# A helical minibinder against Armadillo repeat-containing X-linked protein 1

The binder covers a largely helical surface of Armadillo repeat-containing X-linked protein 1 from the bear family, Ursidae, where aliphatic and aromatic side chains are bordered by amides, threonines and glutamates. It is a 70-residue minibinder whose two helices both touch the target. All structures and outcomes here are computed predictions, untested by experiment.

Target sequence, possibly a single domain: MGRTREAGCVAAGVVIGAGACYCVYRLTWGRDENFFALLFLGNYFTKIQIMKLIINFTENPAMTRELVSCKVPSELISLFNKEWDREILLNILTLFENINDNIKNEGLASSKKEFSRSSLFFLFKESGVCVKKIKALANHNDLVVKVKVLKVLTKL

Starting binder: EKKEKKKEKLKIIKSLFSGSGSQFEDLFKKAEDAFENSDNEEEYEKIIEDLVLLVIVFLLLIIRILRSID

This is the structural model for those sequences.
């Protein structure tokens, strides 16, 4: 066990590279990969890391139309869970804050009929469910979360 | 326009790499710490799973950018 840990780290790098490339190759044969569903495969820390990647992706609004047209699972609204800790909720709120800002910056707010009912755009801007869930987080017991929620709500 | 869109998309890929560097560094550091400080096979496997999943998401984001160029 101990003597193979250094070899394990090197082997992990090789497996990650090769395995990830193969998995992505197989997963991208369809045009409508649901990469938001990957959020539900990971544990707490993995969810945060995936959110940080998507947040980084949203820093430039140029891909906004492509992002909000992505198919998302209906379970995506479960990310706004009052029982979750500060860190995961702040990342979720930042992600949706960025998406909202980008929708405005790209002039997509009036493009309601362009996006399917299964899209992130519909879930976030049309269904009203995300806004309802975010409003419920204003009653969260963590002050930092409450302040972030109010900031996000003023933008909606 | 087609050329400008390609430049914009390449810039997005570049920023994704630079913005994600610390995330990957942190996870590799965790893997090293788990290897050096513990015989906890379960913790090491969890960190590897996290790295694999993160790389998959990263590559899917890049593929989506590349597909949008067409």
């Amino acid at each position: 066990m101990g003597r193979t840990r250094e070899a394990g780290c090197v082997a992990a790098g090789v497996v990650i590279g090769a395995g990830a490339c193969y998995c992505v190759y197989r997963l991208t044969w369809g045009r409508d990969e649901n990469f938001f569903a990957l959020l539900f495969l990971g544990n707490y820390f993995t969810k945060i890391q995936i959110m940080k990647l998507i947040i980084n992706f949203t820093e430039n609004p140029a891909m906004t139309r492509e992002l909000v047209s992505c198919k998302v699972p209906s379970e995506l609204i479960s990310l706004f869970n009052k029982e979750w800790d500060r860190e995961i909720l702040l990342n979720i709120l930042t992600l949706f804050e960025n998406i909202n800002d980008n929708i405005k910056n790209e002039g997509l707010a009036s493009s309601k009929k362009e996006f399917s009912r299964s899209s992130l755009f519909f879930l976030f801007k049309e269904s009203g469910v995300c806004v309802k869930k975010i409003k419920a987080l204003a009653n969260h017991n963590d002050l930092v979360v409450k302040v972030k929620v109010l900031k996000v709500l003023t933008k909606l | 326009e087609k050329k400008e869109k390609k430049k914009e998309k390449l810039k997005i890929i570049k920023s994704l790499f630079s913005g994600s560097g610390s995330q990957f560094e942190d996870l590799f550091k965790k893997a090293e710490d788990a290897f050096e400080n513990s015989d906890n096979e379960e913790e090491y496997e969890k960190i590897i799973e996290d790295l694999v999943l993160l790389v998959i998401v990263f590559l899917l984001l890049i593929i989506r950018i590349l597909r949008s160029i067409d």

Every substitution is in the binder, and each mutant is made from and compared with the running best.

## 1. p.Phe58Tyr and p.Leu61Met

With p.Phe58Tyr and p.Leu61Met in the second helix, the mutant scores below the starting design, which remains the running best. Originally, binder Phe58 rests on target Leu53, and binder Leu61 on target Phe35, Leu53 and Phe57. An added hydroxyl or a more flexible chain may suit this greasy patch poorly, but the mutant has no reliable pose to show which.

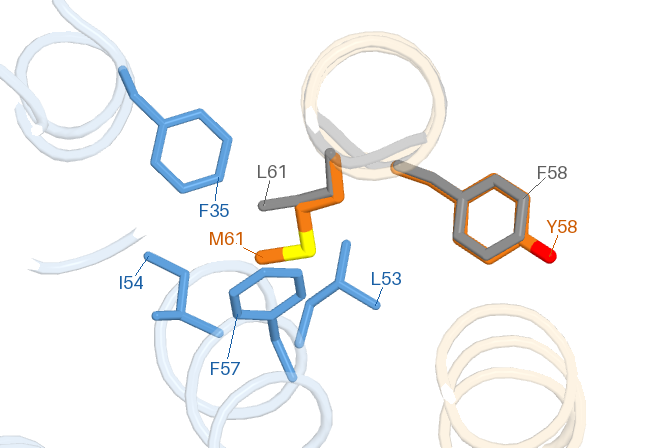
Substitutions p.Phe58Tyr and p.Leu61Met near target Phe35, Leu53 and Phe57, with old side chains gray, new ones orange and target residues blue. Dashes in these pictures mark polar contacts in a single prediction; the description keeps to bonds found in a majority of the models.

## 2. p.Leu27Ser

The first-helix substitution p.Leu27Ser improves the modelled interface and is carried forward. Leucine packs against target Gln49, whereas serine only grazes it and Phe45. Binder Gln23 trades its hydrogen bonds with target Gln49 for one with Asn56, which the backbone of binder Gly19 also engages. Removing bulk may let this helix settle toward the asparagine.

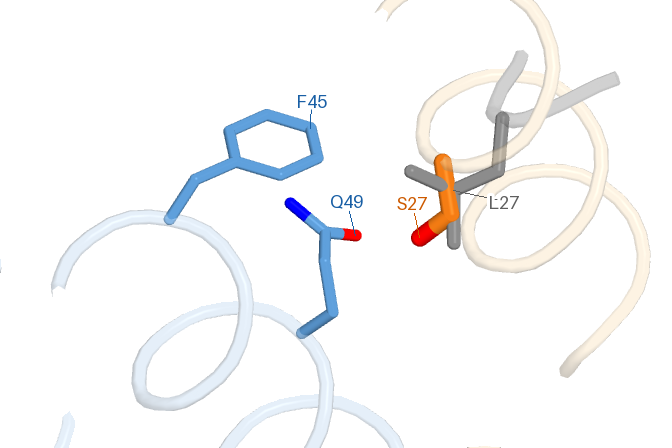
Substitution p.Leu27Ser beside target Phe45 and Gln49.

## 3. p.Ile56Ala and p.Arg64Lys

Combining p.Ile56Ala and p.Arg64Lys gives a mutant that scores above the running best and replaces it. Binder position 56 shrinks from touching target Ala20, Cys23 and Val24 to touching Ala20 alone. Lys64 keeps arginine's packing on target Phe35 and Cys70 but loses its hydrogen bond to the Glu33 backbone. Binder Val52 now reaches target Gly19, suggesting a closer fit of the helices, though neither substitution is tested alone.

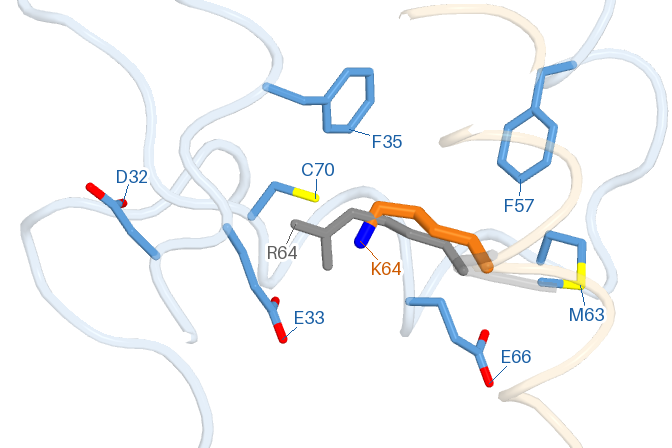
Substitution p.Arg64Lys among target Glu33, Phe35 and Cys70.

## 4. p.Gly19Ser and p.Asp50Asn

Under p.Gly19Ser and p.Asp50Asn, the modelled interface improves greatly, and both are kept. Binder Ser19 retains the backbone hydrogen bond to target Asn56 and adds packing, while binder Ser20 regains a hydrogen bond to that residue. Binder Asn50 still bonds to the backbone of target Asn43 but exchanges aspartate's bond to that side chain for one to Thr46. A neutral amide may be easier to bury here, and serine may steady the first helix; their contributions cannot be separated.

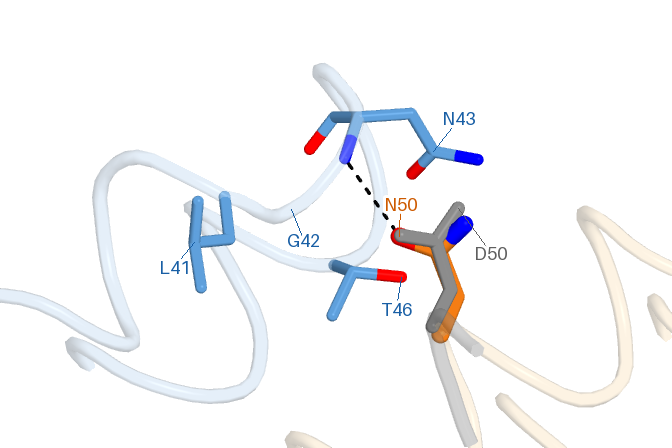
Substitution p.Asp50Asn beside target Asn43 and Thr46.

## 5. p.Tyr44His and p.Leu54Tyr

The mutant carrying p.Tyr44His and p.Leu54Tyr scores far below the running best and is dropped. Histidine loses the faint contact of binder Tyr44 with target Gly8 and Ala12. Binder Tyr54 meets target Gln49, Ile50 and Leu53 just as leucine does, yet binder Ser20 loses its bond to target Asn56. The larger ring may displace the first helix.

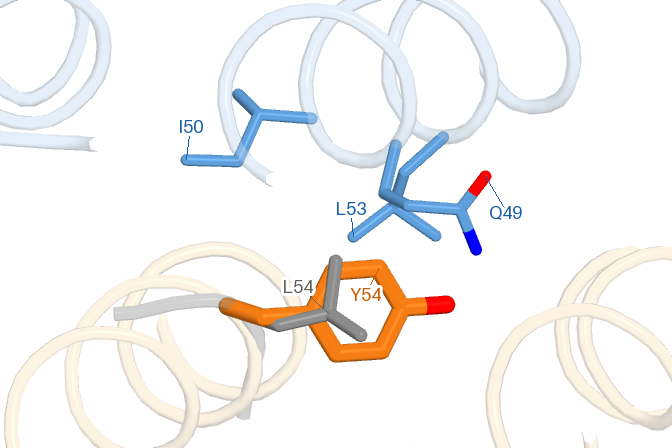
Substitution p.Leu54Tyr against target Gln49, Ile50 and Leu53.

## 6. p.Leu51Phe and p.Leu53Arg

Introducing p.Leu51Phe and p.Leu53Arg makes the modelled interface deteriorate sharply, so neither is retained. Binder position 51 still touches target Ile16, and position 53 still touches target Leu38 and Leu41. The unchanged partners do not explain the drop, although placing a charge against leucines is a plausible cost.

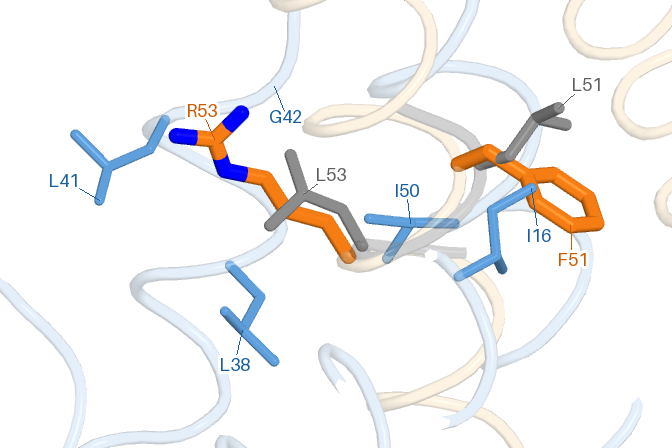
Substitutions p.Leu51Phe and p.Leu53Arg near target Ile16, Leu38 and Leu41.

## 7. p.Leu54Lys and p.Leu59Gly

Together, p.Leu54Lys and p.Leu59Gly score far below the running best and are discarded. Binder Leu54 normally covers target Gln49, Ile50 and Leu53, while binder Leu59 lies on Val24. No dependable pose emerges for the mutant. Lysine brings charge to a mostly nonpolar site, and glycine removes a side chain and tends to loosen helices, so either could be responsible.

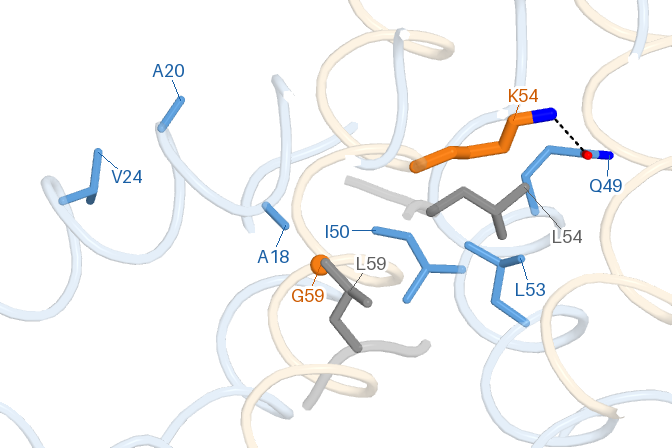
Substitutions p.Leu54Lys and p.Leu59Gly with target Val24, Gln49, Ile50 and Leu53.

## 8. p.Ser27Ile and p.Ala56Val

With p.Ser27Ile and p.Ala56Val, the modelled interface deteriorates markedly, and the running best stands. Binder Ile27 packs on target Gln49, and binder Gln23 resumes hydrogen bonding there, as in the starting design. Binder Val56 contacts target Val24 in place of Ala20, and binder Asn50 loses the backbone of target Asn43. Read alongside mutants 2 and 3, this suggests that bulk at one or both positions hinders close seating.

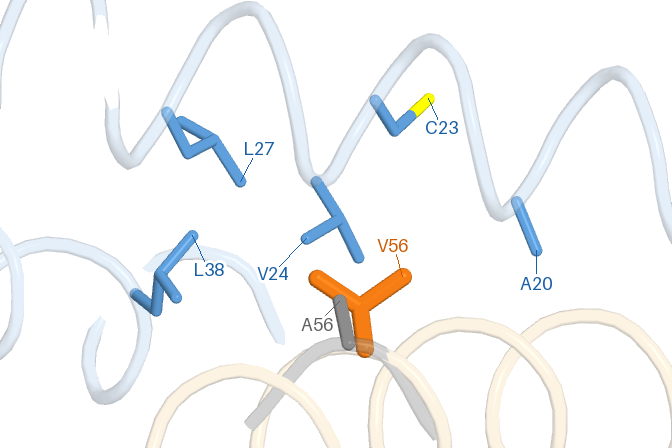
Substitution p.Ala56Val near target Ala20, Cys23 and Val24.

## 9. p.Glu49Phe and p.Ser68Lys

The pair p.Glu49Phe and p.Ser68Lys scores above the running best and takes its place. Binder Glu49 has no lasting target contact, whereas phenylalanine packs on target Leu41. In the binder's terminal loop, Lys68 keeps serine's contacts with target Met63 and Glu66, adding a salt bridge to Glu66 and a hydrogen bond to the Ala62 backbone. Each matches its neighbours' chemistry, and either may account for the gain.

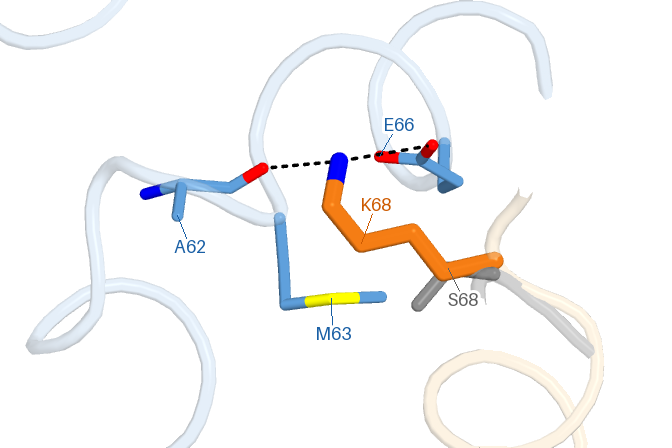
Substitution p.Ser68Lys beside target Ala62, Met63 and Glu66.

## 10. p.Ser20Leu

On its own, p.Ser20Leu causes the modelled interface to deteriorate steeply and is not kept. The serine hydroxyl bonds to target Asn56; leucine has no such group and only brushes target Leu53. Binder Ser19 also loses Asn56. New contacts from binder Glu8, Lys9 and Ile12 to target Asn60, Met63 and Phe57, respectively, suggest that the first helix shifts without recovering the loss.

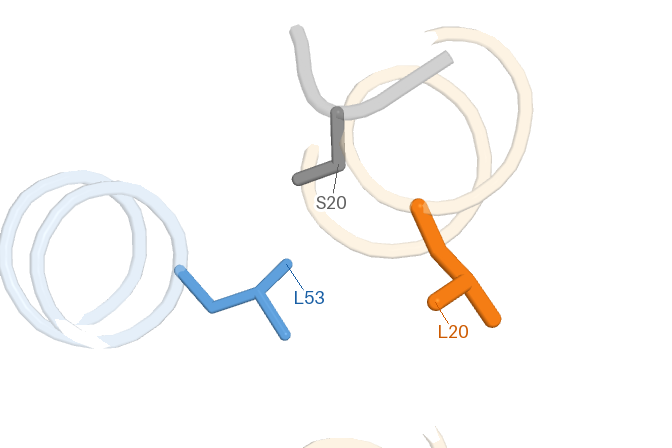
Substitution p.Ser20Leu near target Leu53, with the old binder laid onto the new pose.

## 11. p.Gln23Arg and p.Leu60Ile

Pairing p.Gln23Arg with p.Leu60Ile yields a mutant that scores well below the running best and is set aside. Binder Arg23 hydrogen bonds to target Gln49 instead of Asn56 and brings positive charge close to target Lys52. Binder Ser20 loses Asn56 too. Ile60 preserves leucine's contacts with target Val24, Leu27 and Phe35, making arginine the likelier cause.

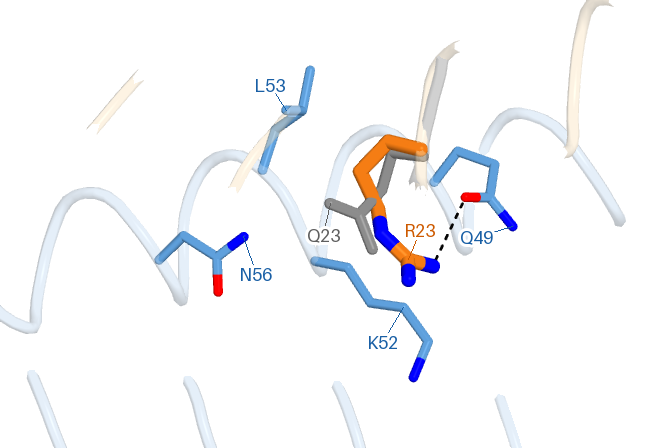
Substitution p.Gln23Arg among target Gln49, Lys52, Leu53 and Asn56.

## 12. p.Leu16His and p.Ser20Leu

When p.Leu16His accompanies p.Ser20Leu, the modelled interface deteriorates heavily, leaving the running best unchanged. Binder Leu16 packs on target Asn56 and Phe57; histidine bonds to their backbones and to Asn60. Binder Leu20 packs on target Leu53 and Asn56, bonding to the latter through its own backbone. These new polar contacts apparently do not make up for replacing the serine and leucine side chains.

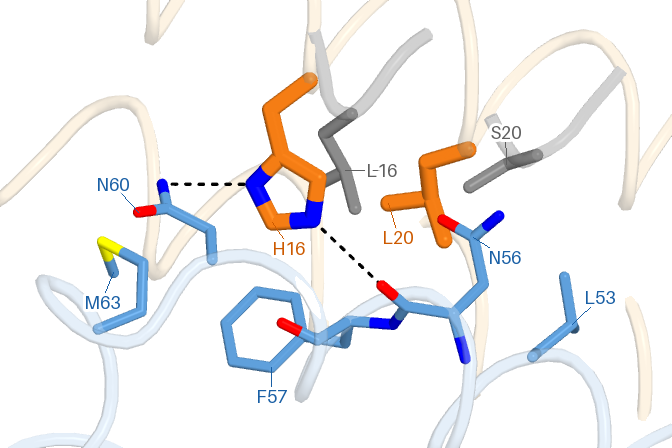
Substitutions p.Leu16His and p.Ser20Leu near target Leu53, Asn56, Phe57 and Asn60, with the old binder laid onto the new pose.

## 13. p.Leu16His and p.Phe35Tyr

A mutant with p.Leu16His and p.Phe35Tyr scores far below the running best and goes no further. Binder His16 keeps leucine's packing partners and hydrogen bonds to target Asn56, while binder Ser19 loses its hold on that residue. Neither ring at binder position 35 touches the target consistently. Suspicion therefore falls on histidine, which may disturb the arrangement around Asn56.

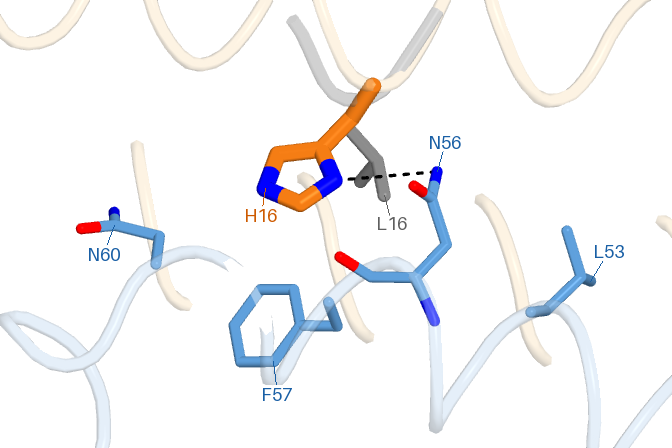
Substitution p.Leu16His beside target Asn56 and Phe57.

## 14. p.Ser20Leu and p.Val55Thr

Substituting p.Ser20Leu and p.Val55Thr together makes the modelled interface deteriorate greatly, and both are rejected. Binder Leu20 again gives up the serine's bond to target Asn56. Binder Val55 touches target Ile16 and Ala20, but the more polar threonine holds only Ala20. Because p.Ser20Leu alone causes a large drop, threonine's own effect is uncertain.

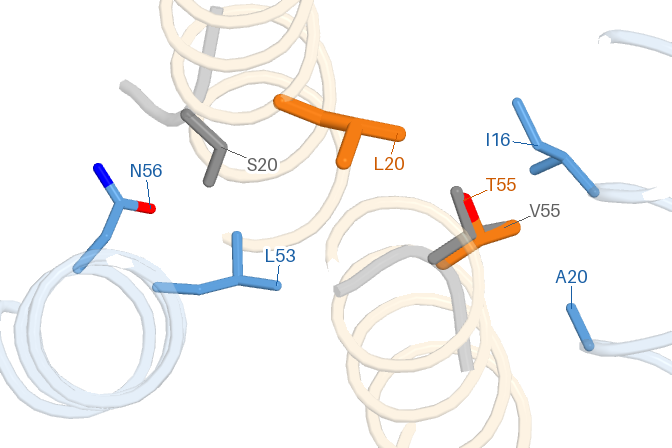
Substitutions p.Ser20Leu and p.Val55Thr with target Ile16, Ala20, Leu53 and Asn56.

## 15. p.Ser20Leu and p.Phe35Tyr

Here p.Ser20Leu and p.Phe35Tyr score far below the running best and are not adopted. Binder Tyr35 picks up target Gly8, which phenylalanine does not steadily touch. However, binder positions 19, 20 and 23 all lose their hydrogen bonds to target Asn56. The shift resembles mutant 10, pointing again to leucine.

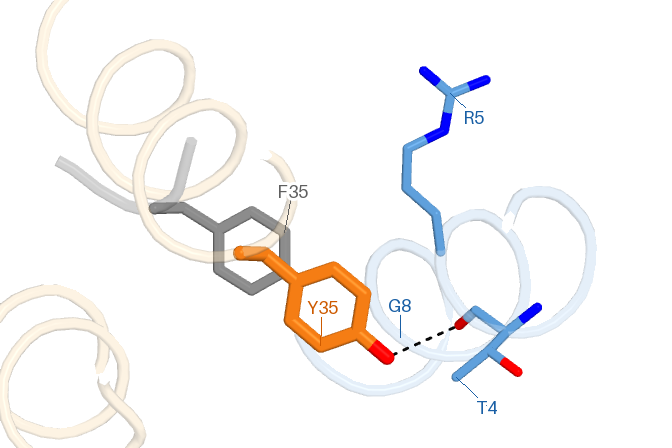
Substitution p.Phe35Tyr near target Thr4, Arg5 and Gly8.

## 16. p.Leu16His and p.Gln23Arg

With p.Leu16His and p.Gln23Arg, the modelled interface deteriorates sharply, and the running best is retained. Binder His16 keeps target Phe57 but loses Asn56. Binder Arg23 leaves target Gln49 and Asn56 and again sits near the like charge of Lys52. Repulsion and lost Asn56 contacts could both contribute.

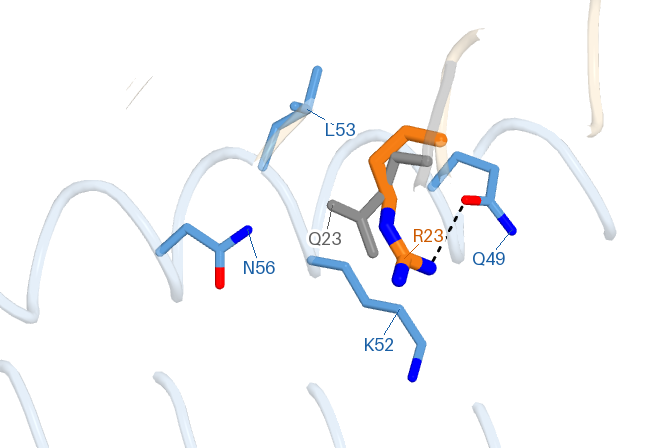
Substitution p.Gln23Arg among target Gln49, Lys52, Leu53 and Asn56.

## The best design and what the target favors

Mutant 9 is the best overall, carrying p.Gly19Ser, p.Leu27Ser, p.Glu49Phe, p.Asp50Asn, p.Ile56Ala, p.Arg64Lys and p.Ser68Lys. It scores far above the starting design, and its interface is predicted with confidence.

Final binder: EKKEKKKEKLKIIKSLFSSSGSQFEDSFKKAEDAFENSDNEEEYEKIIFNLVLLVAVFLLLIIKILRKID

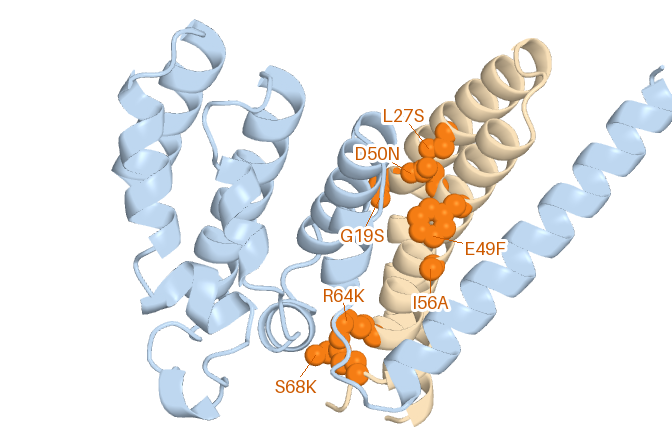
The whole final complex, with the target pale blue, the binder pale orange and side chains that differ from the start as orange spheres.

The predictions favor a nonpolar second helix. Binder leucines 51, 53, 54 and 59 to 61, together with Phe49, Phe58 and the neighbouring valines, cover target Ile16, Val24, Phe35, Leu38, Leu41, Ile50, Leu53 and Phe57. Small residues appear preferable at binder position 56, facing target Ala20, and position 27, near target Gln49.

Around this core, the predictions favor neutral hydrogen-bonding partners: binder Ser19, Ser20 and Gln23 at target Asn56, flanked by binder Leu16, and binder Asn50 at target Asn43 and Thr46. At the acidic edge, binder Lys64 and Arg67 pair with target Glu33, and binder Lys68 with target Glu66.

The clearest thing to avoid is leucine in place of binder Ser20. On weaker evidence from paired substitutions, the predictions also disfavor histidine at binder position 16, positive charge beside target Lys52, and charge, glycine or larger rings in place of the core leucines.